How does a binder grip a mostly helical surface that is greasy in some places and charged in others? This site, on a YCII-related domain-containing protein from Burkholderiales, offered small alanines, a leucine and aromatic rings alongside glutamates and a histidine. A binder had to cover the nonpolar parts without stranding the polar ones.

The target sequence: MEFVLAFQQPPNVYETYADLLKGQQVSLAWKQYMGALAAAGVMRAGRQLDPRNASTVRVRDGQRQGQDGPSPDAHALFGGFVVINVETQAEALHWAELNPNSSAGYTEVIPVLTIIHA

The starting binder, a 116-residue nanobody: EVQLVESGGGLVQAGGSLRLSCAASGSISSAKFVGWYRQAPGKQRVVVASIINSGSILYSNSVKGRFTISRDNAKNTVYLQMNSLKPEDTAVYYCWLLGPDWRSYWGQGTQVTVSS

In silico complex, binder last:
């Protein structure tokens, strides 16, 4: 079964990332976490993201509306994701609990849909 | 560097019990992950049971209620008590440790064979 682990953090965590040494330590921790997933044989894909430099776009009544930055409705910033292949949701939750940002943020564990062509 | 040595494997009849041990050459108390994986012939290596640094324990659905993972931090040893063994439990069982620095270590594996 495939799951997306979507890593969310409050915006104030990203103020810490502006410090060069702290930002490098956070990036290293994420690389190491993805390396651990690979060593366990479950890693399919993953990327660390830069949500402070995101843009938000929507279409309402046929009109494009956009802004610099993440969605104004977001309570947390989308900082990265992995796609893992595991046998059970419990295993996916186990990995989600272990991630390097668990104390300051949260992880959404989202099963990947299997679309069957008609 | 941490070295892991599994022991306690062997041949057992269905319904029997075995206890696997995994001795670590270093401390396991700060490990992010300690656990047991198994690989049946022609299959991928899969998790059997694990303990992570929060204290949470995972069992695969196929072993839940029959297997118990435990650890003795003073002896730097991880155990897997396997009860009510079935032929489908036949595999090489590996100990895996993820250190506080995110480095991973595998043992050499121990064969468990369950005859019907």
């Amino acid at each position: 079964m495939e799951f997306v682990l979507a890593f969310q953090q409050p915006p104030n965590v990203y103020e810490t990332y502006a410090d060069l040494l702290k930002g490098q330590q956070v990036s290293l921790a994420w690389k190491q976490y993805m390396g651990a997933l690979a060593a366990a044989g479950v890693m399919r894909a993953g990327r660390q993201l830069d949500p402070r430099n995101a843009s938000t776009v929507r279409v309402r009544d046929g009109q494009r509306q956009g802004q610099d930055g993440p969605s104004p409705d977001a309570h947390a910033l989308f900082g990265g994701f992995v796609v893992i292949n595991v046998e059970t949701q419990a295993e996916a939750l186990h990995w989600a609990e272990l991630n390097p940002n668990s104390s300051a943020g949260y992880t959404e564990v989202i099963p990947v849909l299997t679309i069957i062509h008609a | 560097e941490v070295q892991l040595v599994e022991s306690g494997g062997g041949l057992v009849q269905a319904g029997g019990s075995l206890r696997l041990s995994c001795a670590a050459s270093g401390s396991i108390s700060s490990a992010k992950f300690v656990g047991w994986y198994r690989q049946a012939p022609g299959k991928q290596r899969v998790v059997v049971a694990s303990i992570i640094n929060s204290g949470s324990i995972l069992y695969s659905n196929s072993v839940k209620g029959r297997f118990t993972i435990s650890r003795d931090n003073a002896k730097n040893t991880v155990y897997l008590q396997m009860n009510s063994l079935k032929p489908e439990d036949t595999a090489v069982y590996y100990c895996w440790l993820l250190g506080p620095d995110w480095r991973s270590y595998w043992g050499q594996g121990t064969q468990v064979t369950v005859s019907s």

All structures and binding effects here were computed, and none was measured in a laboratory. Residues are numbered sequentially along each chain, without an antibody numbering scheme.

At the start, the nanobody's CDR2 loop lay against the target's His94 and Glu97, CDR1 touched the target's Leu98, and CDR3 spread from the target's Gln32 to its Ala40. Both chains had a Leu98, so ownership matters. Each step edited the best design so far, called the baseline.

The first step changed the binder's Trp96 to Tyr, and predicted affinity fell below the baseline. This CDR3 tryptophan had rested against the target's Ala40 and Trp95. The variant could not be placed with confidence, so its contacts were unknown, but a smaller, more polar ring may have covered that nonpolar patch less well.

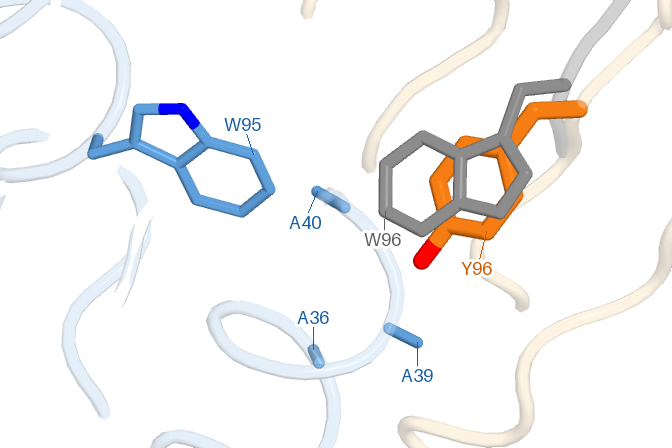
Trp96 to Tyr beside the target's Ala36, Ala39, Ala40 and Trp95, with the old side chain gray, the new one orange and target residues blue. Only one of the repeated predictions is pictured each time, with dashes for its possible hydrogen bonds; the text goes by what most predictions agree on, which may be fewer bonds.

Changing Ile52 to Tyr in CDR2 made the nanobody a much poorer predicted binder than the baseline. The isoleucine had nestled against the target's His94, Glu97 and Leu98. No reliable binding mode emerged with tyrosine, whose long, rigid ring was plausibly too much for that space.

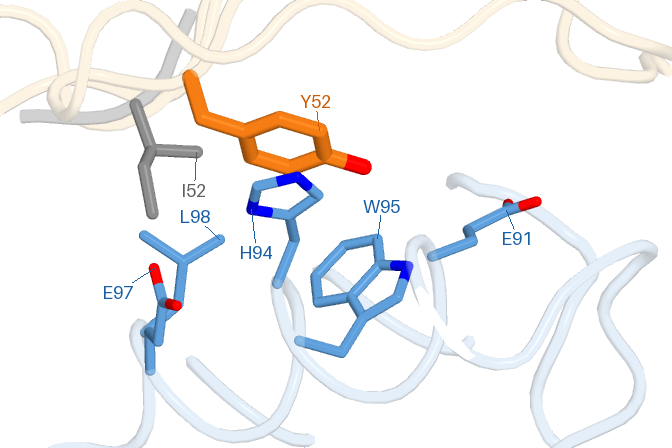
Ile52 to Tyr among the target's Glu91, His94, Trp95, Glu97 and Leu98.

The variant combining Leu58 to Asn with Trp96 to Tyr was a weaker binder in the prediction. Leu58, in CDR2, had lain across the target's Ala90, Glu91 and His94, and the new complex was too uncertain to read. Since Tyr96 had already been unfavorable alone, this said little about asparagine.

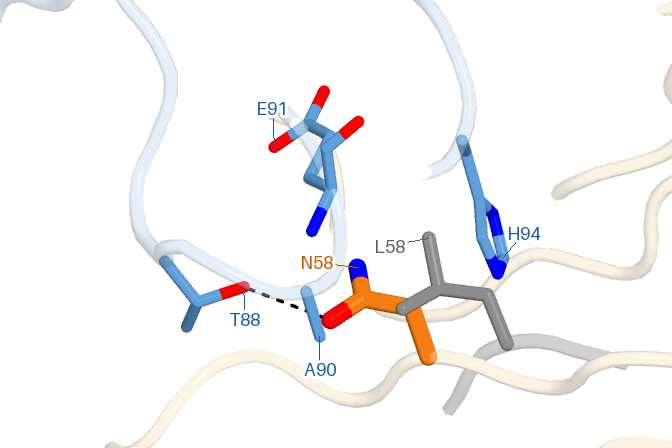
Leu58 to Asn near the target's Thr88, Ala90, Glu91 and His94.

With the binder's Trp96 changed to Met and its Leu98 to Val, the complex was predicted to hold far less tightly than the baseline. These CDR3 residues had covered the target's Ala40, Trp95 and Ala36. Both replacements were hydrophobic but smaller, so lost reach was a possible cause, though there was no dependable structure to check or way to divide the blame.

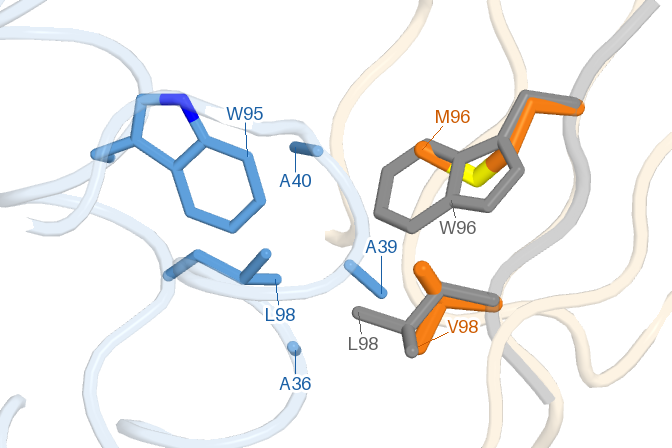
Trp96 to Met and Leu98 to Val, laid onto the earlier design's pose, with the target's Ala36, Ala39, Ala40, Trp95 and Leu98.

Next came Ser56 to His together with the binder's Leu98 to Val, and the modelled binding was much looser. Ser56, in CDR2, had hydrogen-bonded to the target's Glu97, while the leucine had touched the target's Ala36. The variant's placement was unresolved. Val98 had now appeared in two large losses, but never alone.

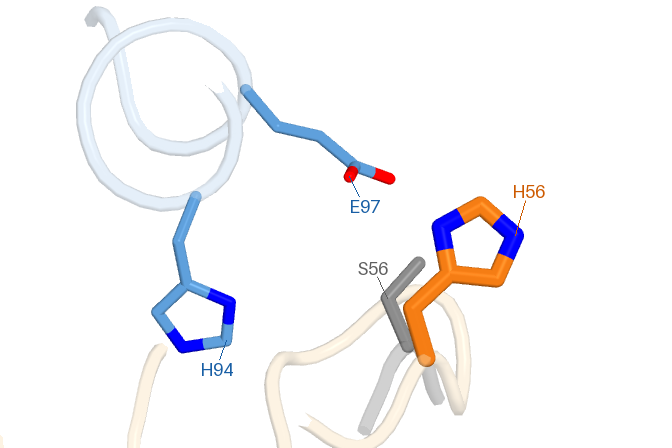
Ser56 to His next to the target's His94 and Glu97.

For Phe33 to Met in CDR1 plus Trp102 to Tyr in CDR3, predicted affinity improved, and the pair entered the baseline. Met33 kept the phenylalanine's contact with the target's Leu98. Tyr102, like the tryptophan, lay against the target's Gln32, Tyr33, Leu98 and Pro100, but it also reached Ala29 and Asn99 and hydrogen-bonded to the backbone of Leu98 and Asn99.

A ring tipped with a hydroxyl seemed well suited to this spot, where a helix ended in a loop, although neither edit was tested separately. Elsewhere, the binder's Asn61 gained a hydrogen bond to the target's Glu87, while its Trp96 and Leu98 eased away from the target's Ala40 and Ala36, respectively.

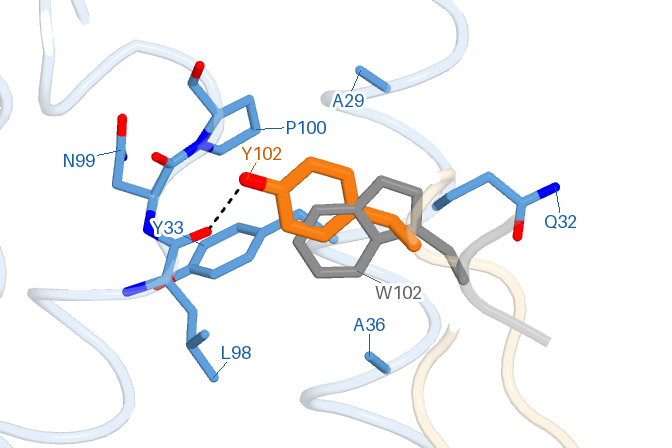
Trp102 to Tyr with the target's Ala29, Gln32, Tyr33, Ala36, Leu98, Asn99 and Pro100.

Changing Tyr102 to Arg and Ser104 to Asn, both in CDR3, gave a poorer predicted binder than this baseline. The nanobody docked differently. Arg102 left the tyrosine's site for a salt bridge with the target's Glu87, and Asn104 grazed the target's Ala90, where the serine had had no steady partner. The charge pair apparently did not make up for the original arrangement.

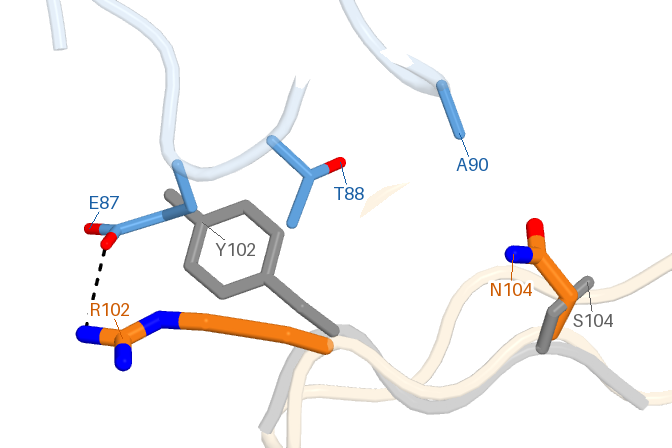
Tyr102 to Arg and Ser104 to Asn, with the old binder laid onto the new pose, near the target's Glu87, Thr88 and Ala90.

The variant carrying Ile52 to Leu in CDR2 and Asp101 to Ser in CDR3 was predicted to be a stronger binder, and it became the baseline. Leu52 met the same target residues as isoleucine, His94, Glu97 and Leu98, while position 101 only brushed the target's Gln32 before and after. The binder's Met33 gained contact with the target's Trp95, and its Asn61 lost the bond to Glu87. Leucine's different branching might have improved the fit, or removing a negative charge near an acidic surface might have helped; the contacts did not settle it.

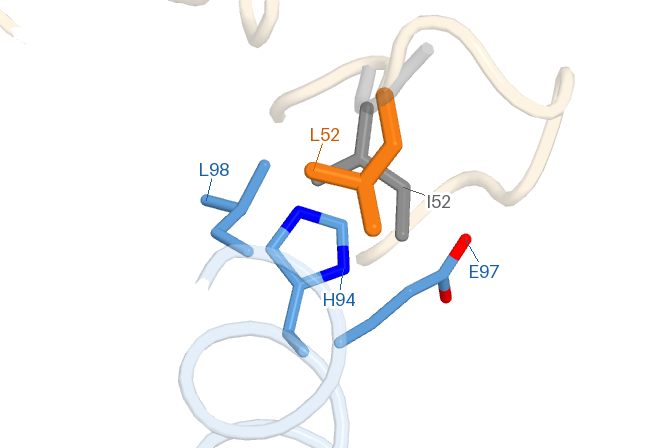
Ile52 to Leu against the target's His94, Glu97 and Leu98.

After the binder's Leu98 went to Phe and Ser101 to Val, the modelled complex bound less tightly than the baseline. Phe98 pressed against the target's Tyr33, Ala36 and Leu98, where leucine had only skimmed the latter two. Val101 stayed at the fringe of Gln32. However, the binder's Met33 lost the target's Trp95, and Tyr102 lost both its contact with the target's Tyr33 and its bond to the Leu98 backbone. The larger ring may have gained its contacts by displacing useful neighbors.

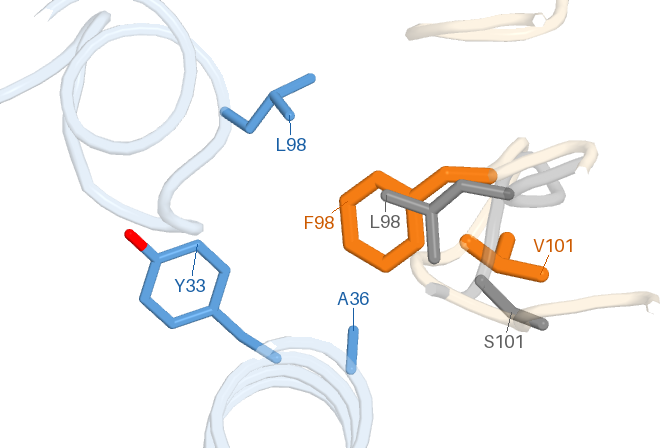
Leu98 to Phe and Ser101 to Val, shown with the target's Tyr33, Ala36 and Leu98.

Leu58 to Ala left the binder about on par with the baseline in the prediction, and it was not kept. Even a methyl group still touched the target's Ala90, Glu91 and His94. The binder's Lys32 picked up the target's Leu98, and Ser56 formed hydrogen bonds with His94. Against that, the framework's Tyr37 lost the target's Ala40, and Tyr102 lost its bond to the Asn99 backbone. Leucine's full length looked dispensable.

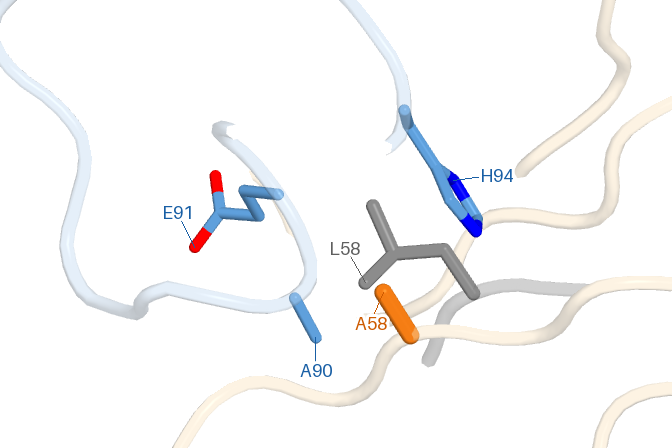
Leu58 to Ala beside the target's Ala90, Glu91 and His94.

With Ser56 to Ala, computed affinity diminished. Both side chains made only glancing contact with the target's His94 and Glu97, so the contacts offered no clear explanation. The serine had bonded to Glu97 in the starting design, however, suggesting that its hydroxyl was useful near that carboxylate.

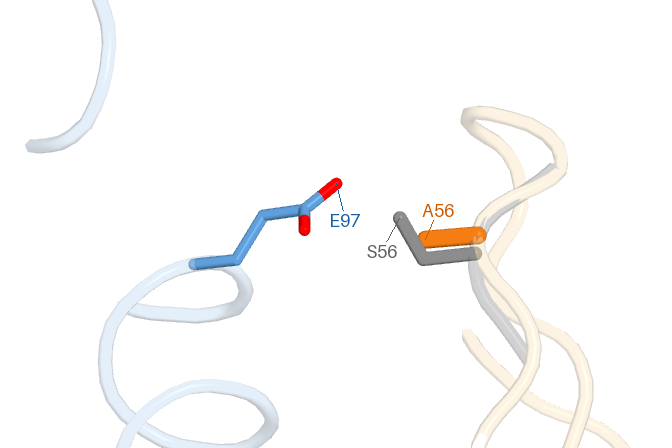
Ser56 to Ala next to the target's Glu97.

Pairing Leu58 to Trp with Tyr102 to Ser made the nanobody a far poorer predicted binder. No trustworthy arrangement was found. Serine could hardly replace the tyrosine's broad contact from the target's Gln32 to Pro100 while reaching the same backbone, and tryptophan may have crowded the target's Ala90, Glu91 and His94. Either edit could have been responsible.

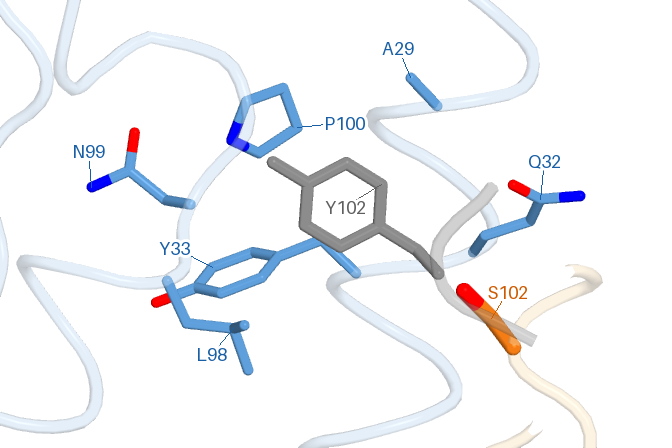
Tyr102 to Ser with the target's Ala29, Gln32, Tyr33, Leu98, Asn99 and Pro100.

The Ser104 to Arg variant was predicted to be a much weaker binder than the baseline. Serine had just brushed the target's Ala36, whereas arginine lay along Gly35, Ala36 and Ala39 and hydrogen-bonded to the Gly35 backbone. These added contacts did not explain the loss. One possibility was the cost of confining a long, charged side chain against a nonpolar patch with no acid to pair with.

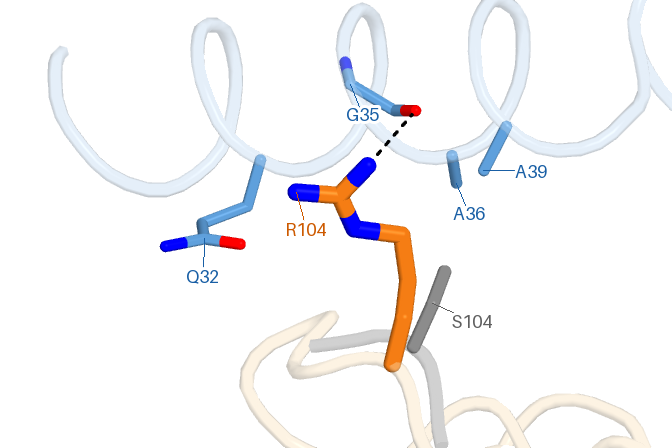
Ser104 to Arg along the target's Gln32, Gly35, Ala36 and Ala39.

With Ser50 changed to Ala in CDR2, the complex was expected to bind far less tightly. The serine had both touched and hydrogen-bonded to the target's His94, and without it the nanobody could not be positioned reliably. Because the edit removed only an oxygen, that hydrogen bond was probably an important anchor.

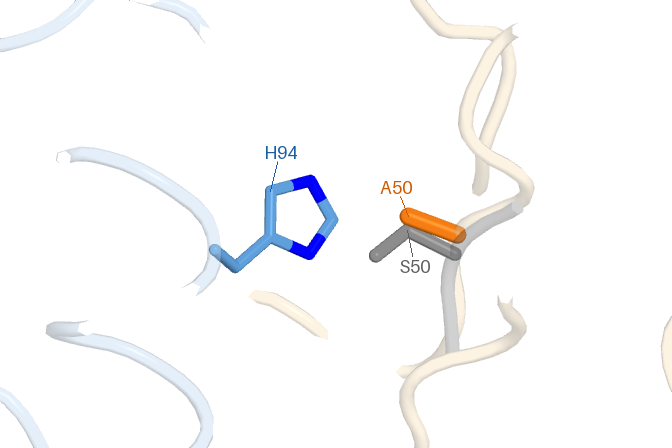
Ser50 to Ala beside the target's His94.

Leu52 to Gly combined with Ser56 to Arg also gave much looser modelled binding, with no well-defined complex. Glycine removed the side chain that had rested on the target's His94, Glu97 and Leu98, and probably made CDR2 more flexible. Arginine could in principle have paired with Glu97, but any such benefit was not enough, and its own effect remained unknown.

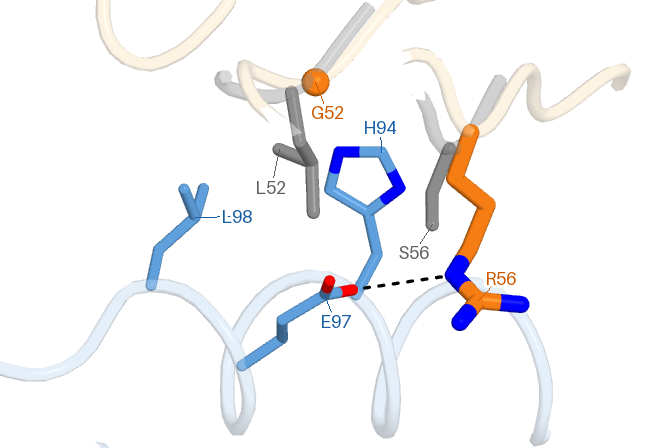
Leu52 to Gly and Ser56 to Arg near the target's His94, Glu97 and Leu98.

For Ser104 to Pro, predicted affinity rose, and proline joined the baseline. It sat against the target's Ala39, replacing serine's faint contact with Ala36. The binder's Trp96 shifted from the target's Trp95 onto Ala39 and Ala40, while Tyr102 gave up its bond to the Asn99 backbone. A compact, nonpolar ring plausibly suited these alanines better than serine or arginine had, and it may also have stiffened CDR3.

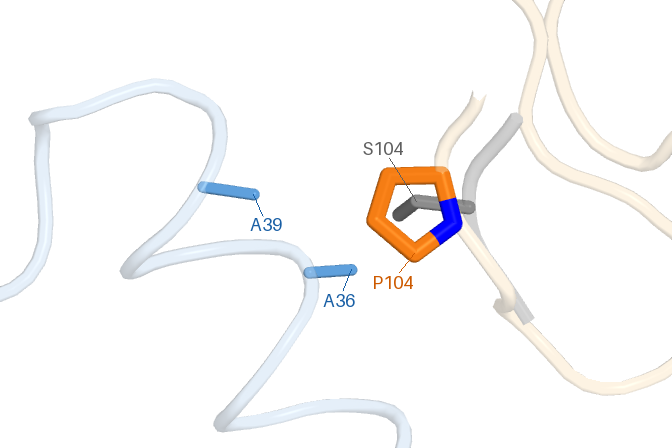
Ser104 to Pro against the target's Ala36 and Ala39.

Ser101 to Ala made an essentially equivalent binder in the prediction, so the baseline stood. Either residue only grazed the target's Gln32, which suggested that this hydroxyl contributed little.

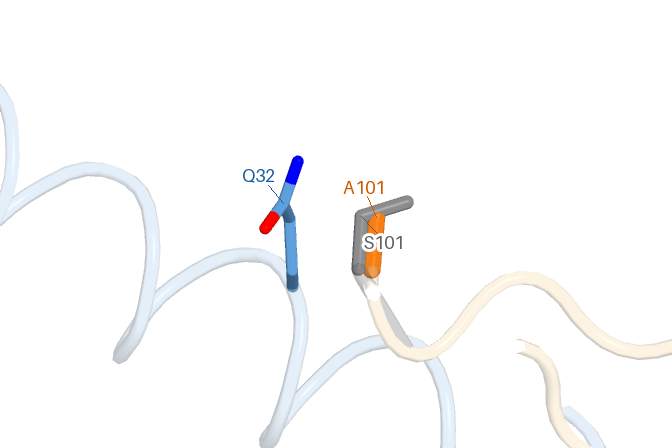
Ser101 to Ala near the target's Gln32.

The variant with Leu52 to Ile and Ser54 to Asn, both in CDR2, was a much weaker predicted binder. Ile52 retained the contacts with the target's His94, Glu97 and Leu98, and Asn54 hydrogen-bonded to Glu97 as serine had. Nothing in those contacts accounted for the drop. The result was consistent with a preference for leucine at 52, but the longer asparagine could equally have been the cause.

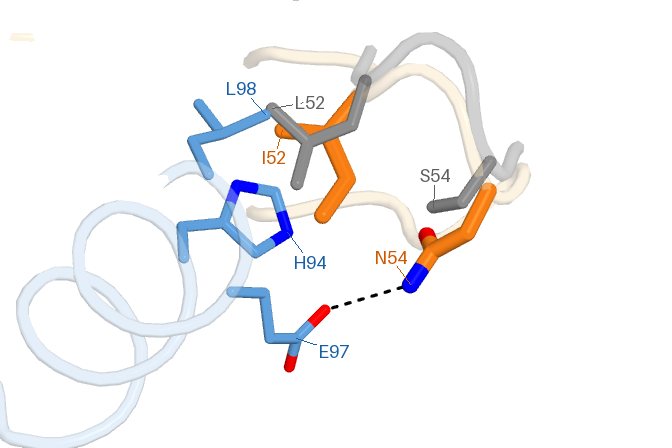
Leu52 to Ile and Ser54 to Asn with the target's His94, Glu97 and Leu98.

With Ser101 to Ala and Arg103 to Glu in CDR3, the modelled complex bound about as tightly as the baseline, and neither edit was kept. Position 101 still skimmed the target's Gln32, and position 103 had no steady partner with either charge, which probably explained the tolerance. A new hydrogen bond from the binder's Trp106 to the backbone of the target's Ala39 brought no evident benefit.

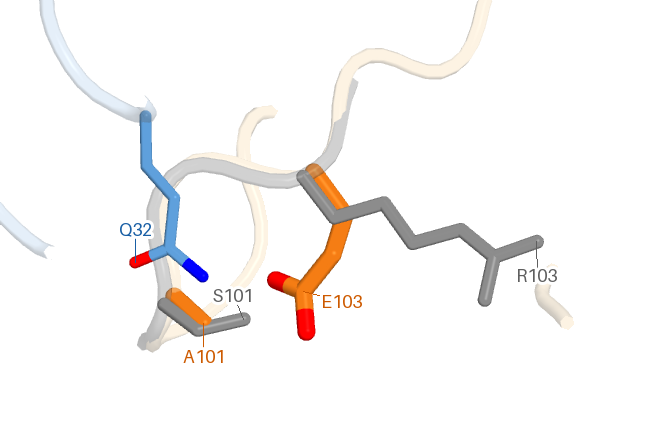
Ser101 to Ala and Arg103 to Glu, shown with the target's Gln32.

The best design overall therefore carried Phe33 to Met, Ile52 to Leu, Asp101 to Ser, Trp102 to Tyr and Ser104 to Pro. It was predicted to bind far better than the starting nanobody, although confidence in its modelled interface was only moderate.

Its sequence: EVQLVESGGGLVQAGGSLRLSCAASGSISSAKMVGWYRQAPGKQRVVVASILNSGSILYSNSVKGRFTISRDNAKNTVYLQMNSLKPEDTAVYYCWLLGPSYRPYWGQGTQVTVSS

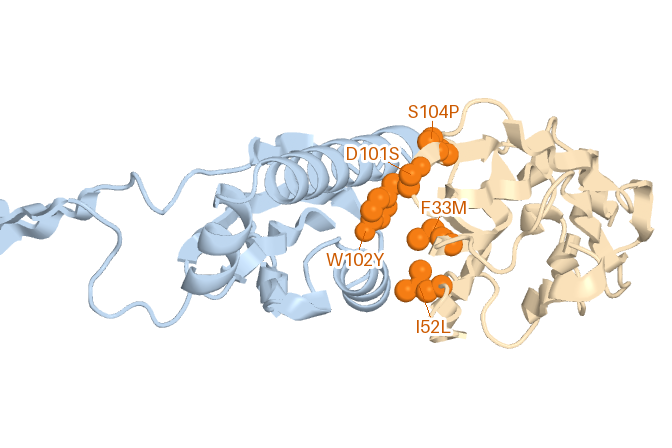
The whole final complex, with the target pale blue, the binder pale orange and the side chains that differ from the start as orange spheres.

Around the target's His94 and Glu97, the predictions favored small hydrogen-bonding side chains flanking a medium aliphatic one. The binder's Ser50 bonded to His94, Ser54 and Ser56 bonded to Glu97, and Leu52 covered both target residues along with Leu98. The hydroxyls at 50 and 56 had direct support from single edits. Nearby, the binder's Met33 lay on the target's Trp95 and Leu98.

On the target's alanine-rich helix, they favored nonpolar cover of the right size: the binder's Trp96 and Pro104 at Ala39, Trp96 and Tyr37 at Ala40, and its Leu98 between Ala36 and Trp95. At 102 they favored tyrosine, which lay against the target's Gln32, Tyr33 and Pro100 while bonding to the backbone of its Leu98, though that edit was only tested with a partner. Binder positions 58 and 101 tolerated alanine, and 103 tolerated a reversed charge.

The predictions argued against a bulky ring at 52, a smaller ring at 96, arginine at 104 and stripping the hydroxyl from 50 or 56. Replacing the binder's Leu98 or Tyr102 also fared poorly, though always alongside another edit. Above all, they favored side chains that matched the local shape and polarity over ones that merely touched more of the target.